Scientist: The target is a hemerythrin-like domain-containing protein from Myxococcota, possibly just one domain of it: MSRPEALALQRTLTRSYPDEVSVIQTYREQHRKALEIAERLVAASDAAEDAKATRRTLSELAGALRVHLAMEDRSLYPALAKHTDATIRGTATRFQKEMGGLSDALQDYSQRWTSTAIAGDWAGFRSETRAIVRALDERIRREERELYPLL

The starting binder is a nanobody: QVQLVESGGGLVQAGASLRLSCAASGSIDINKIFLVGWYRQAPGKQRELVAAIYDGFRAANYADSVKGRFTISRDRAKNMVYLQMNSLKPEDTAVYYCNFRWYVNGKSQESWGQGTQVTVSS

Where do they meet?

Colleague: On two helical stretches of the target, around Met99 to Arg112 and Ser127 to Arg139, where hydrophobic side chains lie among charged ones. The binder's CDR1 and CDR3 face the first, while CDR2 reaches both. Numbering is sequential along each chain, with no antibody scheme. Every structure and outcome here is a computational prediction, and none comes from an assay.

Each trial alters the binder and is compared with the parent sequence, the best design so far, which is replaced only when a variant beats it.

Scientist: What happens with Tyr54 to Val in CDR2, together with Tyr103 to Asp in CDR3?

Colleague: The pair scores far below the parent sequence, and the model cannot place it reliably. Tyr54 normally covers the target's Ala105, Ala131 and Ile132, while Tyr103 lies against its Asp104 and hydrogen-bonds to Gln107. Valine may leave a gap, and aspartate may repel Asp104. Either could be responsible.

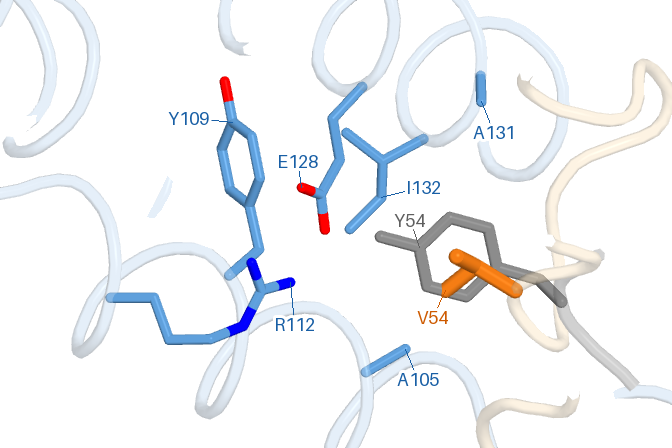
Tyr54 to Val, overlaid on the earlier pose near target Ala105, Ala131 and Ile132, with the old side chain gray, the new orange and target residues blue. These views use one predicted model apiece and draw its polar contacts as dashes; the description keeps to bonds found in a majority of the models.

Scientist: And Ala59 to Lys, in CDR2?

Colleague: It is predicted to weaken binding greatly, leaving no dependable pose. The alanine sits against the target's Arg134, so a long, positive side chain plausibly brings both crowding and repulsion.

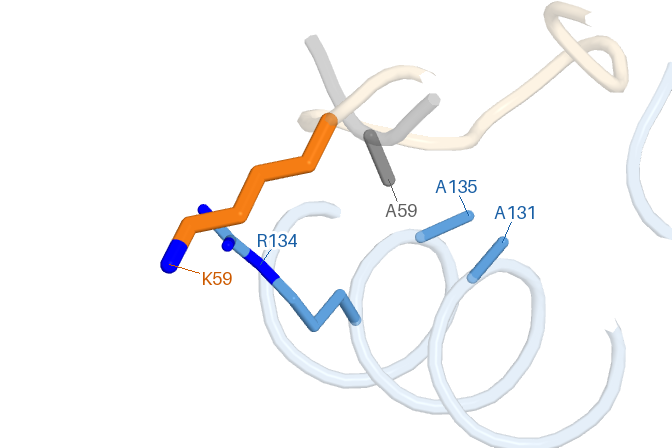
Ala59 to Lys, overlaid on the earlier pose beside target Ala131, Arg134 and Ala135.

Scientist: What about Gly56 to Ser in CDR2 with Gly106 to Pro in CDR3?

Colleague: That comes out far behind in the prediction, with an uncertain placement. Gly56 only grazes the target's Glu98, Glu138 and Arg142, and Gly106 its Gln107. Glycine permits backbone angles that other residues resist, so either substitution might distort a loop.

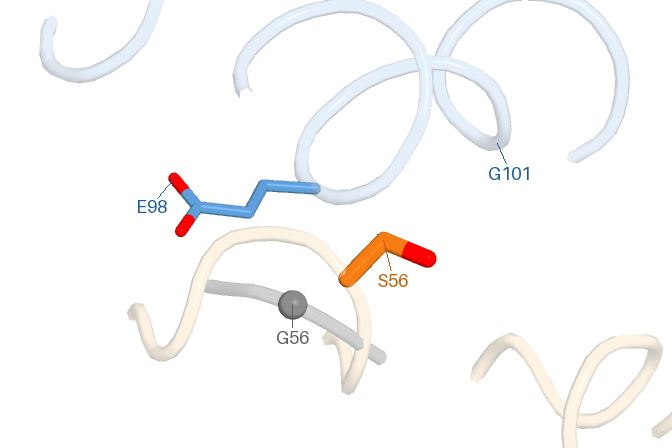
Gly56 to Ser, with target Glu98 and Gly101.

Scientist: How does Asn61 to Gln, in CDR2, fare?

Colleague: It is far inferior by the score, and no trustworthy complex emerges. Asn61 rests against the target's Ser127 and Ala131. Glutamine keeps the amide but adds a carbon, which suggests that this spot is sensitive to side-chain shape.

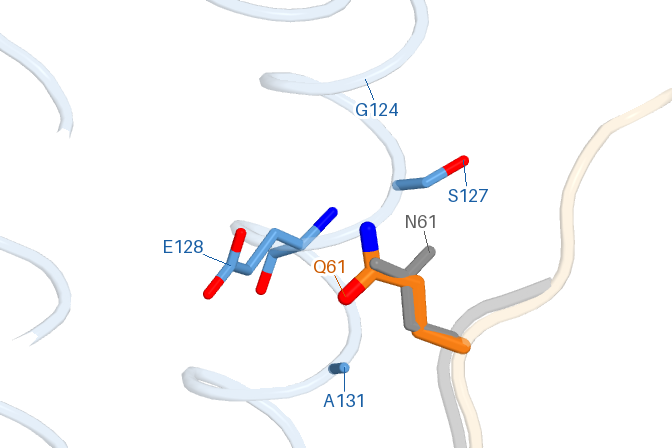
Asn61 to Gln, overlaid on the earlier pose near target Ser127, Glu128 and Ala131.

Scientist: And Tyr103 to Met?

Colleague: It scores about level, so the parent sequence stays. Methionine still touches the target's Asp104 and Gln107 but loses the hydrogen bond to Gln107. The binder's Gly106 backbone gains bonds to target Gln107 and Gln111, while its Arg58 backbone loses one to Glu138. These may offset each other, and the ring at 103 appears dispensable.

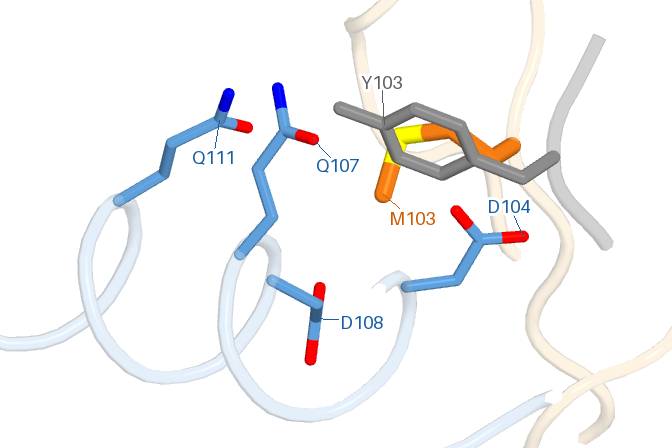
Tyr103 to Met, with target Asp104, Gln107, Asp108 and Gln111.

Scientist: Next, Phe57 to Trp in CDR2 with Ser108 to Asn in CDR3?

Colleague: Together they are expected to hurt badly, and the pose becomes unreliable. Phe57 nestles among the target's Met99, Leu102, Ala135, Glu138 and Arg139, where tryptophan may be too bulky. Asparagine might also disturb Ser108's hydrogen bond to target Asp108, so the cause stays open.

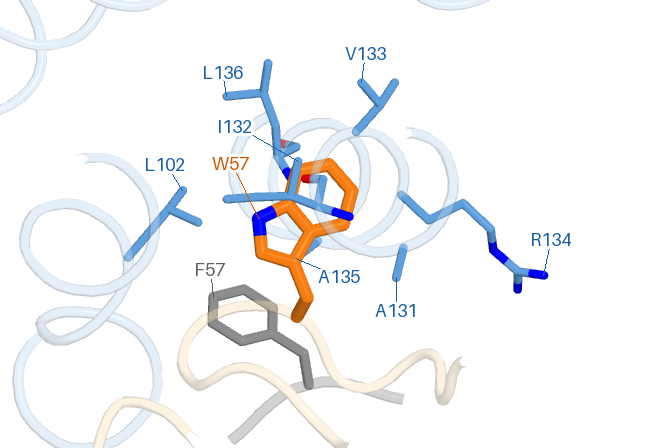
Phe57 to Trp, overlaid on the earlier pose near target Leu102, Ile132, Ala135 and Leu136.

Scientist: What does Phe57 to Val do alone?

Colleague: It scores far below the parent sequence. Of the ring's target partners, valine keeps just Ala135. The binder's Phe34 in CDR1 also loses target Ala105, Tyr54 loses Ala131, and Arg58 trades its backbone bond to Glu138 for contact with Glu98. The ring seems to seat the surrounding interface as well as fill its own pocket.

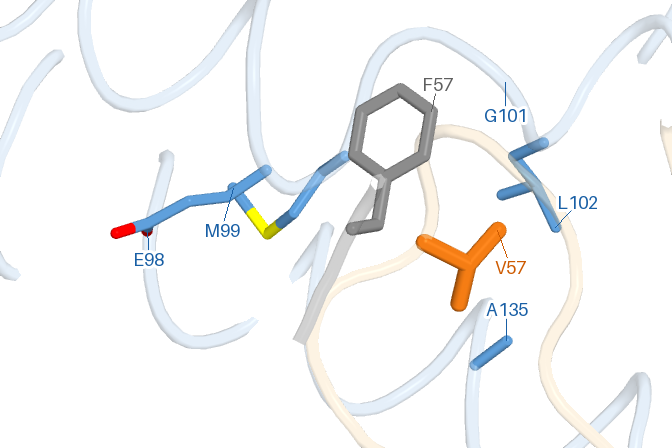
Phe57 to Val, with the old binder overlaid on the new pose near target Met99, Leu102 and Ala135.

Scientist: And Gly56 to Ser with Asn61 to Val?

Colleague: This variant falls far behind in the prediction and has no settled pose. Branched, nonpolar valine may fit poorly where asparagine meets the target's Ser127 and Ala131. Serine could instead strain the loop, but it has not appeared on its own.

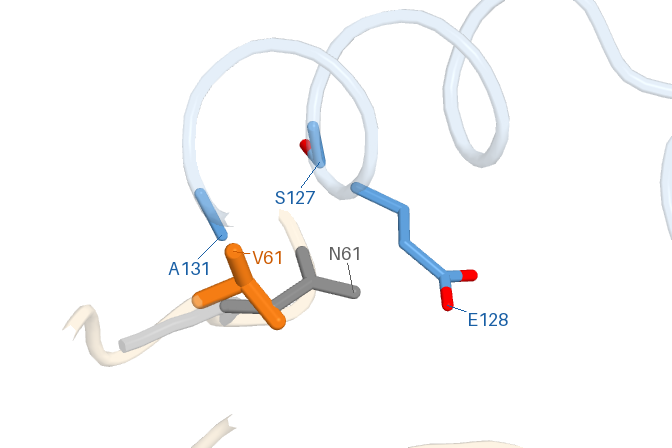
Asn61 to Val, overlaid on the earlier pose near target Ser127, Glu128 and Ala131.

Scientist: How about Trp102 to Phe, in CDR3?

Colleague: It is superior by the score and becomes the parent sequence. Neither ring makes lasting contact with the target, though the binder's Ala59 now reaches target Ala135. The effect may be indirect, perhaps through loop shape, and the contacts don't really explain it.

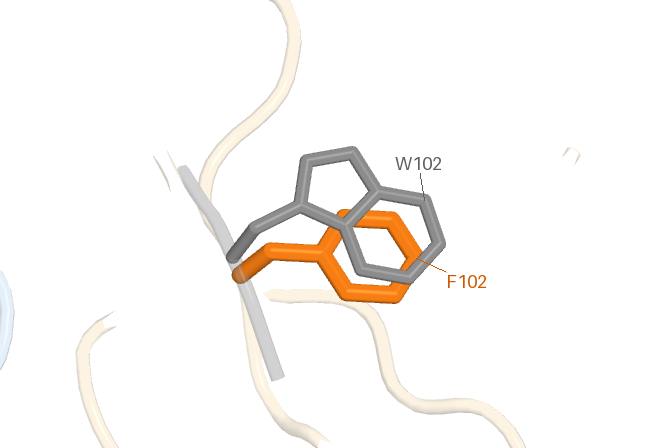
Trp102 to Phe, with no target residue near enough to be drawn.

Scientist: And Phe57 to Tyr?

Colleague: That is predicted to strengthen binding, and it joins Phe102 in the parent sequence. The ring keeps all its contacts, and the new hydroxyl hydrogen-bonds to the backbone of target Met99. The binder's Ala59 also gains a backbone bond to target Glu138. Tyrosine apparently adds a polar anchor without spoiling the fit.

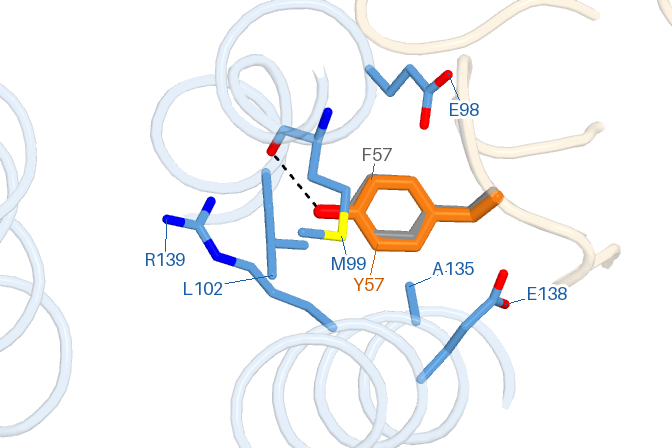
Phe57 to Tyr, with target Met99, Leu102, Ala135, Glu138 and Arg139.

Scientist: What about Asp55 to Asn, in CDR2?

Colleague: It scores far below the parent sequence. Both versions merely brush the target's Glu98. The binder's Tyr103 gains contact with target Asp108, and its Phe34 loses target Gly101, but such small shifts don't account for the drop. The aspartate might support the loop's own structure.

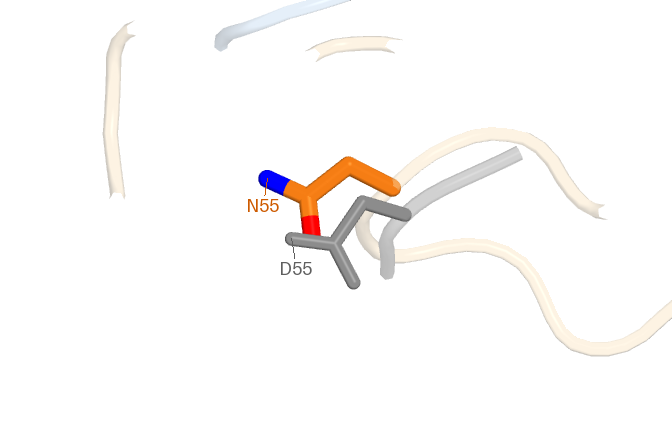
Asp55 to Asn, with no target residue near enough to be drawn.

Scientist: And Tyr57 to Val?

Colleague: It is far inferior by the score, with no credible placement. Valine can neither fill the space between the target's Leu102 and Ala135 nor bond to the Met99 backbone, which fits the earlier result with valine here.

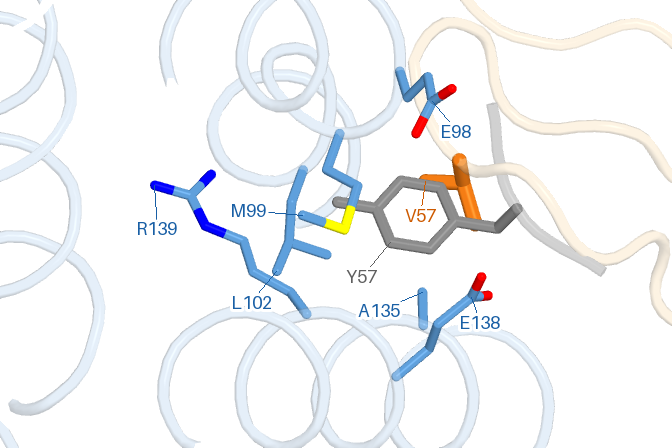
Tyr57 to Val, with target Met99, Leu102, Ala135, Glu138 and Arg139.

Scientist: What happens with Arg101 to Asp, in CDR3?

Colleague: Predicted binding weakens sharply, and the model loses confidence in the pose. Arg101 forms a salt bridge with the target's Asp108 while lying against its like-charged Arg112. Aspartate might seem to suit Arg112, but it is short and would oppose Asp108, so the salt bridge probably matters more.

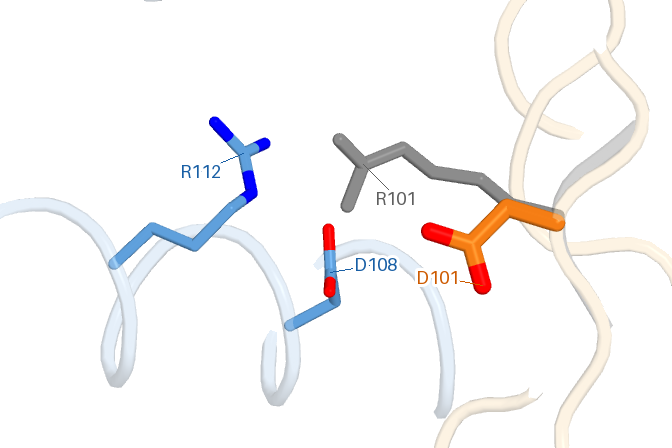
Arg101 to Asp, overlaid on the earlier pose beside target Asp108 and Arg112.

Scientist: And Ala59 to Tyr?

Colleague: It comes out far behind in the prediction. Tyrosine still touches the target's Arg134 but loses Ala135 and the backbone bond to Glu138. Taken with lysine, this suggests that a small side chain lets the loop lie close to the helix.

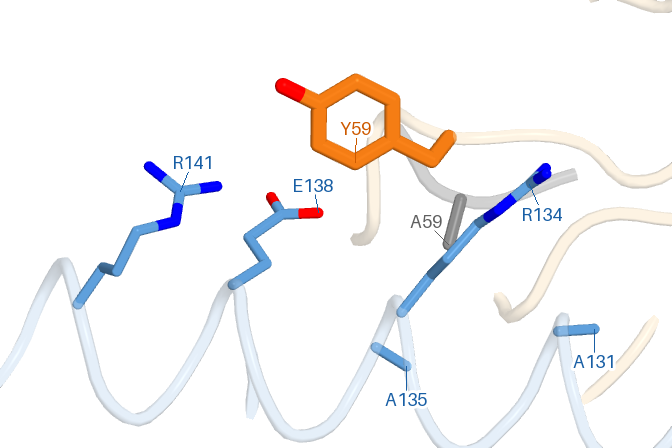
Ala59 to Tyr, with target Arg134, Ala135 and Glu138.

Scientist: How does Tyr57 to Phe do with Ser108 to Thr?

Colleague: The pair scores below the parent sequence. Phenylalanine keeps the ring contacts but gives up the bond to target Met99, while threonine preserves serine's bond to target Asp108. The missing hydroxyl at 57 is the likelier cause, given the earlier single substitution, though threonine may contribute.

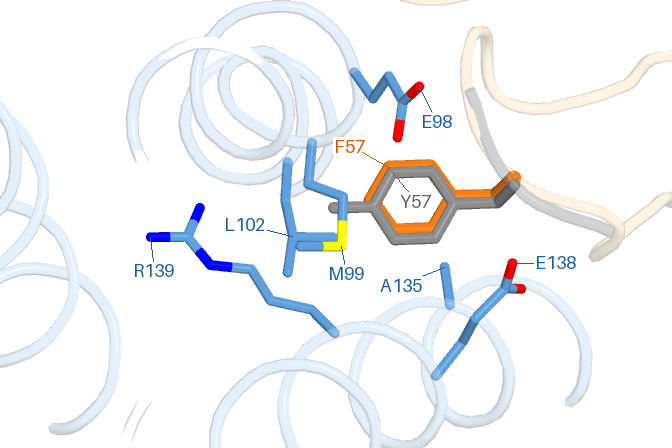
Tyr57 to Phe, with target Met99, Leu102, Ala135, Glu138 and Arg139.

Scientist: And Tyr57 to Asn?

Colleague: That is expected to hurt greatly, and its position on the target is uncertain. Asparagine can form hydrogen bonds, but it probably lacks the reach and hydrophobic surface that tyrosine offers the target's Met99 and Leu102.

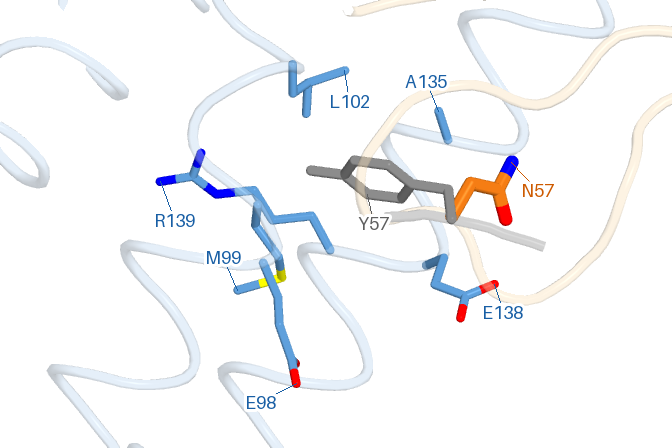
Tyr57 to Asn, with target Met99, Leu102, Ala135, Glu138 and Arg139.

Scientist: What about Arg58 to Trp, in CDR2?

Colleague: It scores far below the parent sequence, without a reliable pose. Arg58 bonds to the target's Glu138 through its backbone, which tryptophan could also do, so that contact doesn't explain the result. Added bulk or lost positive charge near the glutamate might.

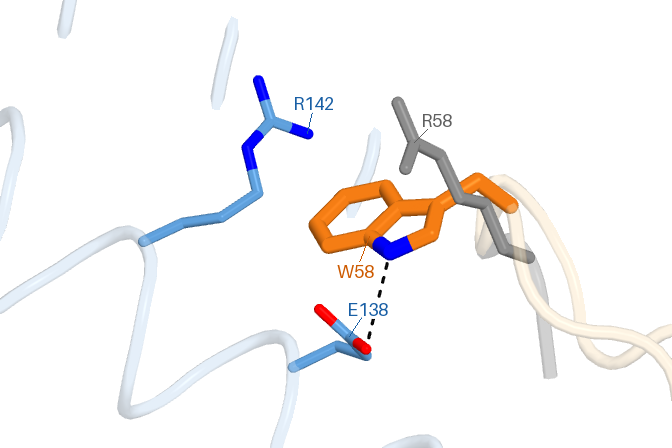
Arg58 to Trp, with target Glu138 and Arg142.

Scientist: And Tyr103 to Lys with Ser108 to Thr?

Colleague: This pair comes out ahead in the prediction and is carried forward. Lysine keeps contact with the target's Asp104 and hydrogen-bonds to Gln107, which tyrosine only leans against in the parent sequence. Threonine hardly reaches target Asp108, losing serine's bond. A positive charge plausibly suits this acidic patch, but neither substitution is tested alone.

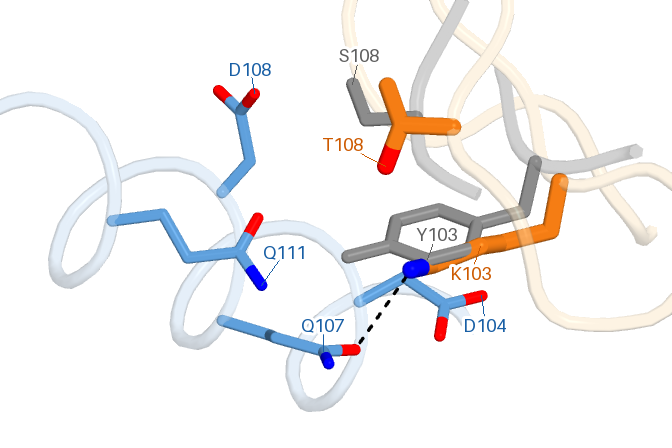
Tyr103 to Lys and Ser108 to Thr, with target Asp104, Gln107, Asp108 and Gln111.

Scientist: Which design is best overall?

Colleague: That last one, carrying Phe57 to Tyr, Trp102 to Phe, Tyr103 to Lys and Ser108 to Thr. It scores far above the start, with a confidently predicted interface: QVQLVESGGGLVQAGASLRLSCAASGSIDINKIFLVGWYRQAPGKQRELVAAIYDGYRAANYADSVKGRFTISRDRAKNMVYLQMNSLKPEDTAVYYCNFRFKVNGKTQESWGQGTQVTVSS

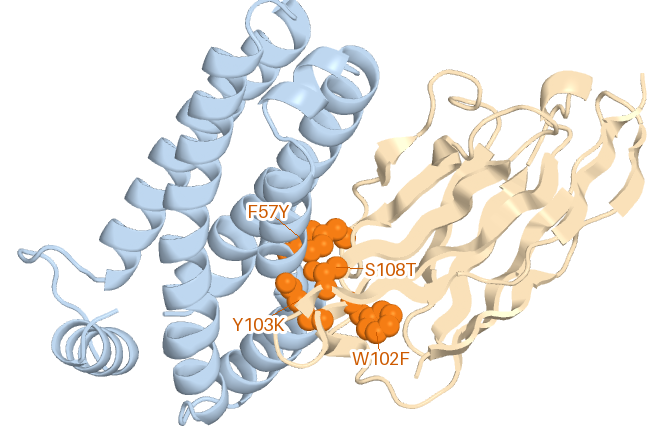
The whole final complex, with the target pale blue, the binder pale orange and side chains that differ from the start as orange spheres.

Scientist: So what does this target want from a binder?

Colleague: The predictions favor an aromatic ring at binder position 57, ideally tyrosine, filling the target's pocket around Leu102 and Ala135 and bonding to the Met99 backbone. The binder's Phe34 and Tyr54 cover the neighboring surface around target Ala105. A small residue at binder 59 and asparagine at 61 suit the close approach to the target's Ser127 to Glu138 helix.

Facing the target's Asp104 and Asp108, the predictions favor the binder's Arg101 and, less certainly, Lys103 paired with Thr108. They also prefer phenylalanine to tryptophan at binder 102, away from the contacts.

They argue against short side chains at binder 57, bulk at 59, glutamine at 61 and a negative charge at 101. The binder's Asp55 and Arg58 are best kept, as, more tentatively, is Gly56, since even lightly contacting residues can matter greatly to predicted binding.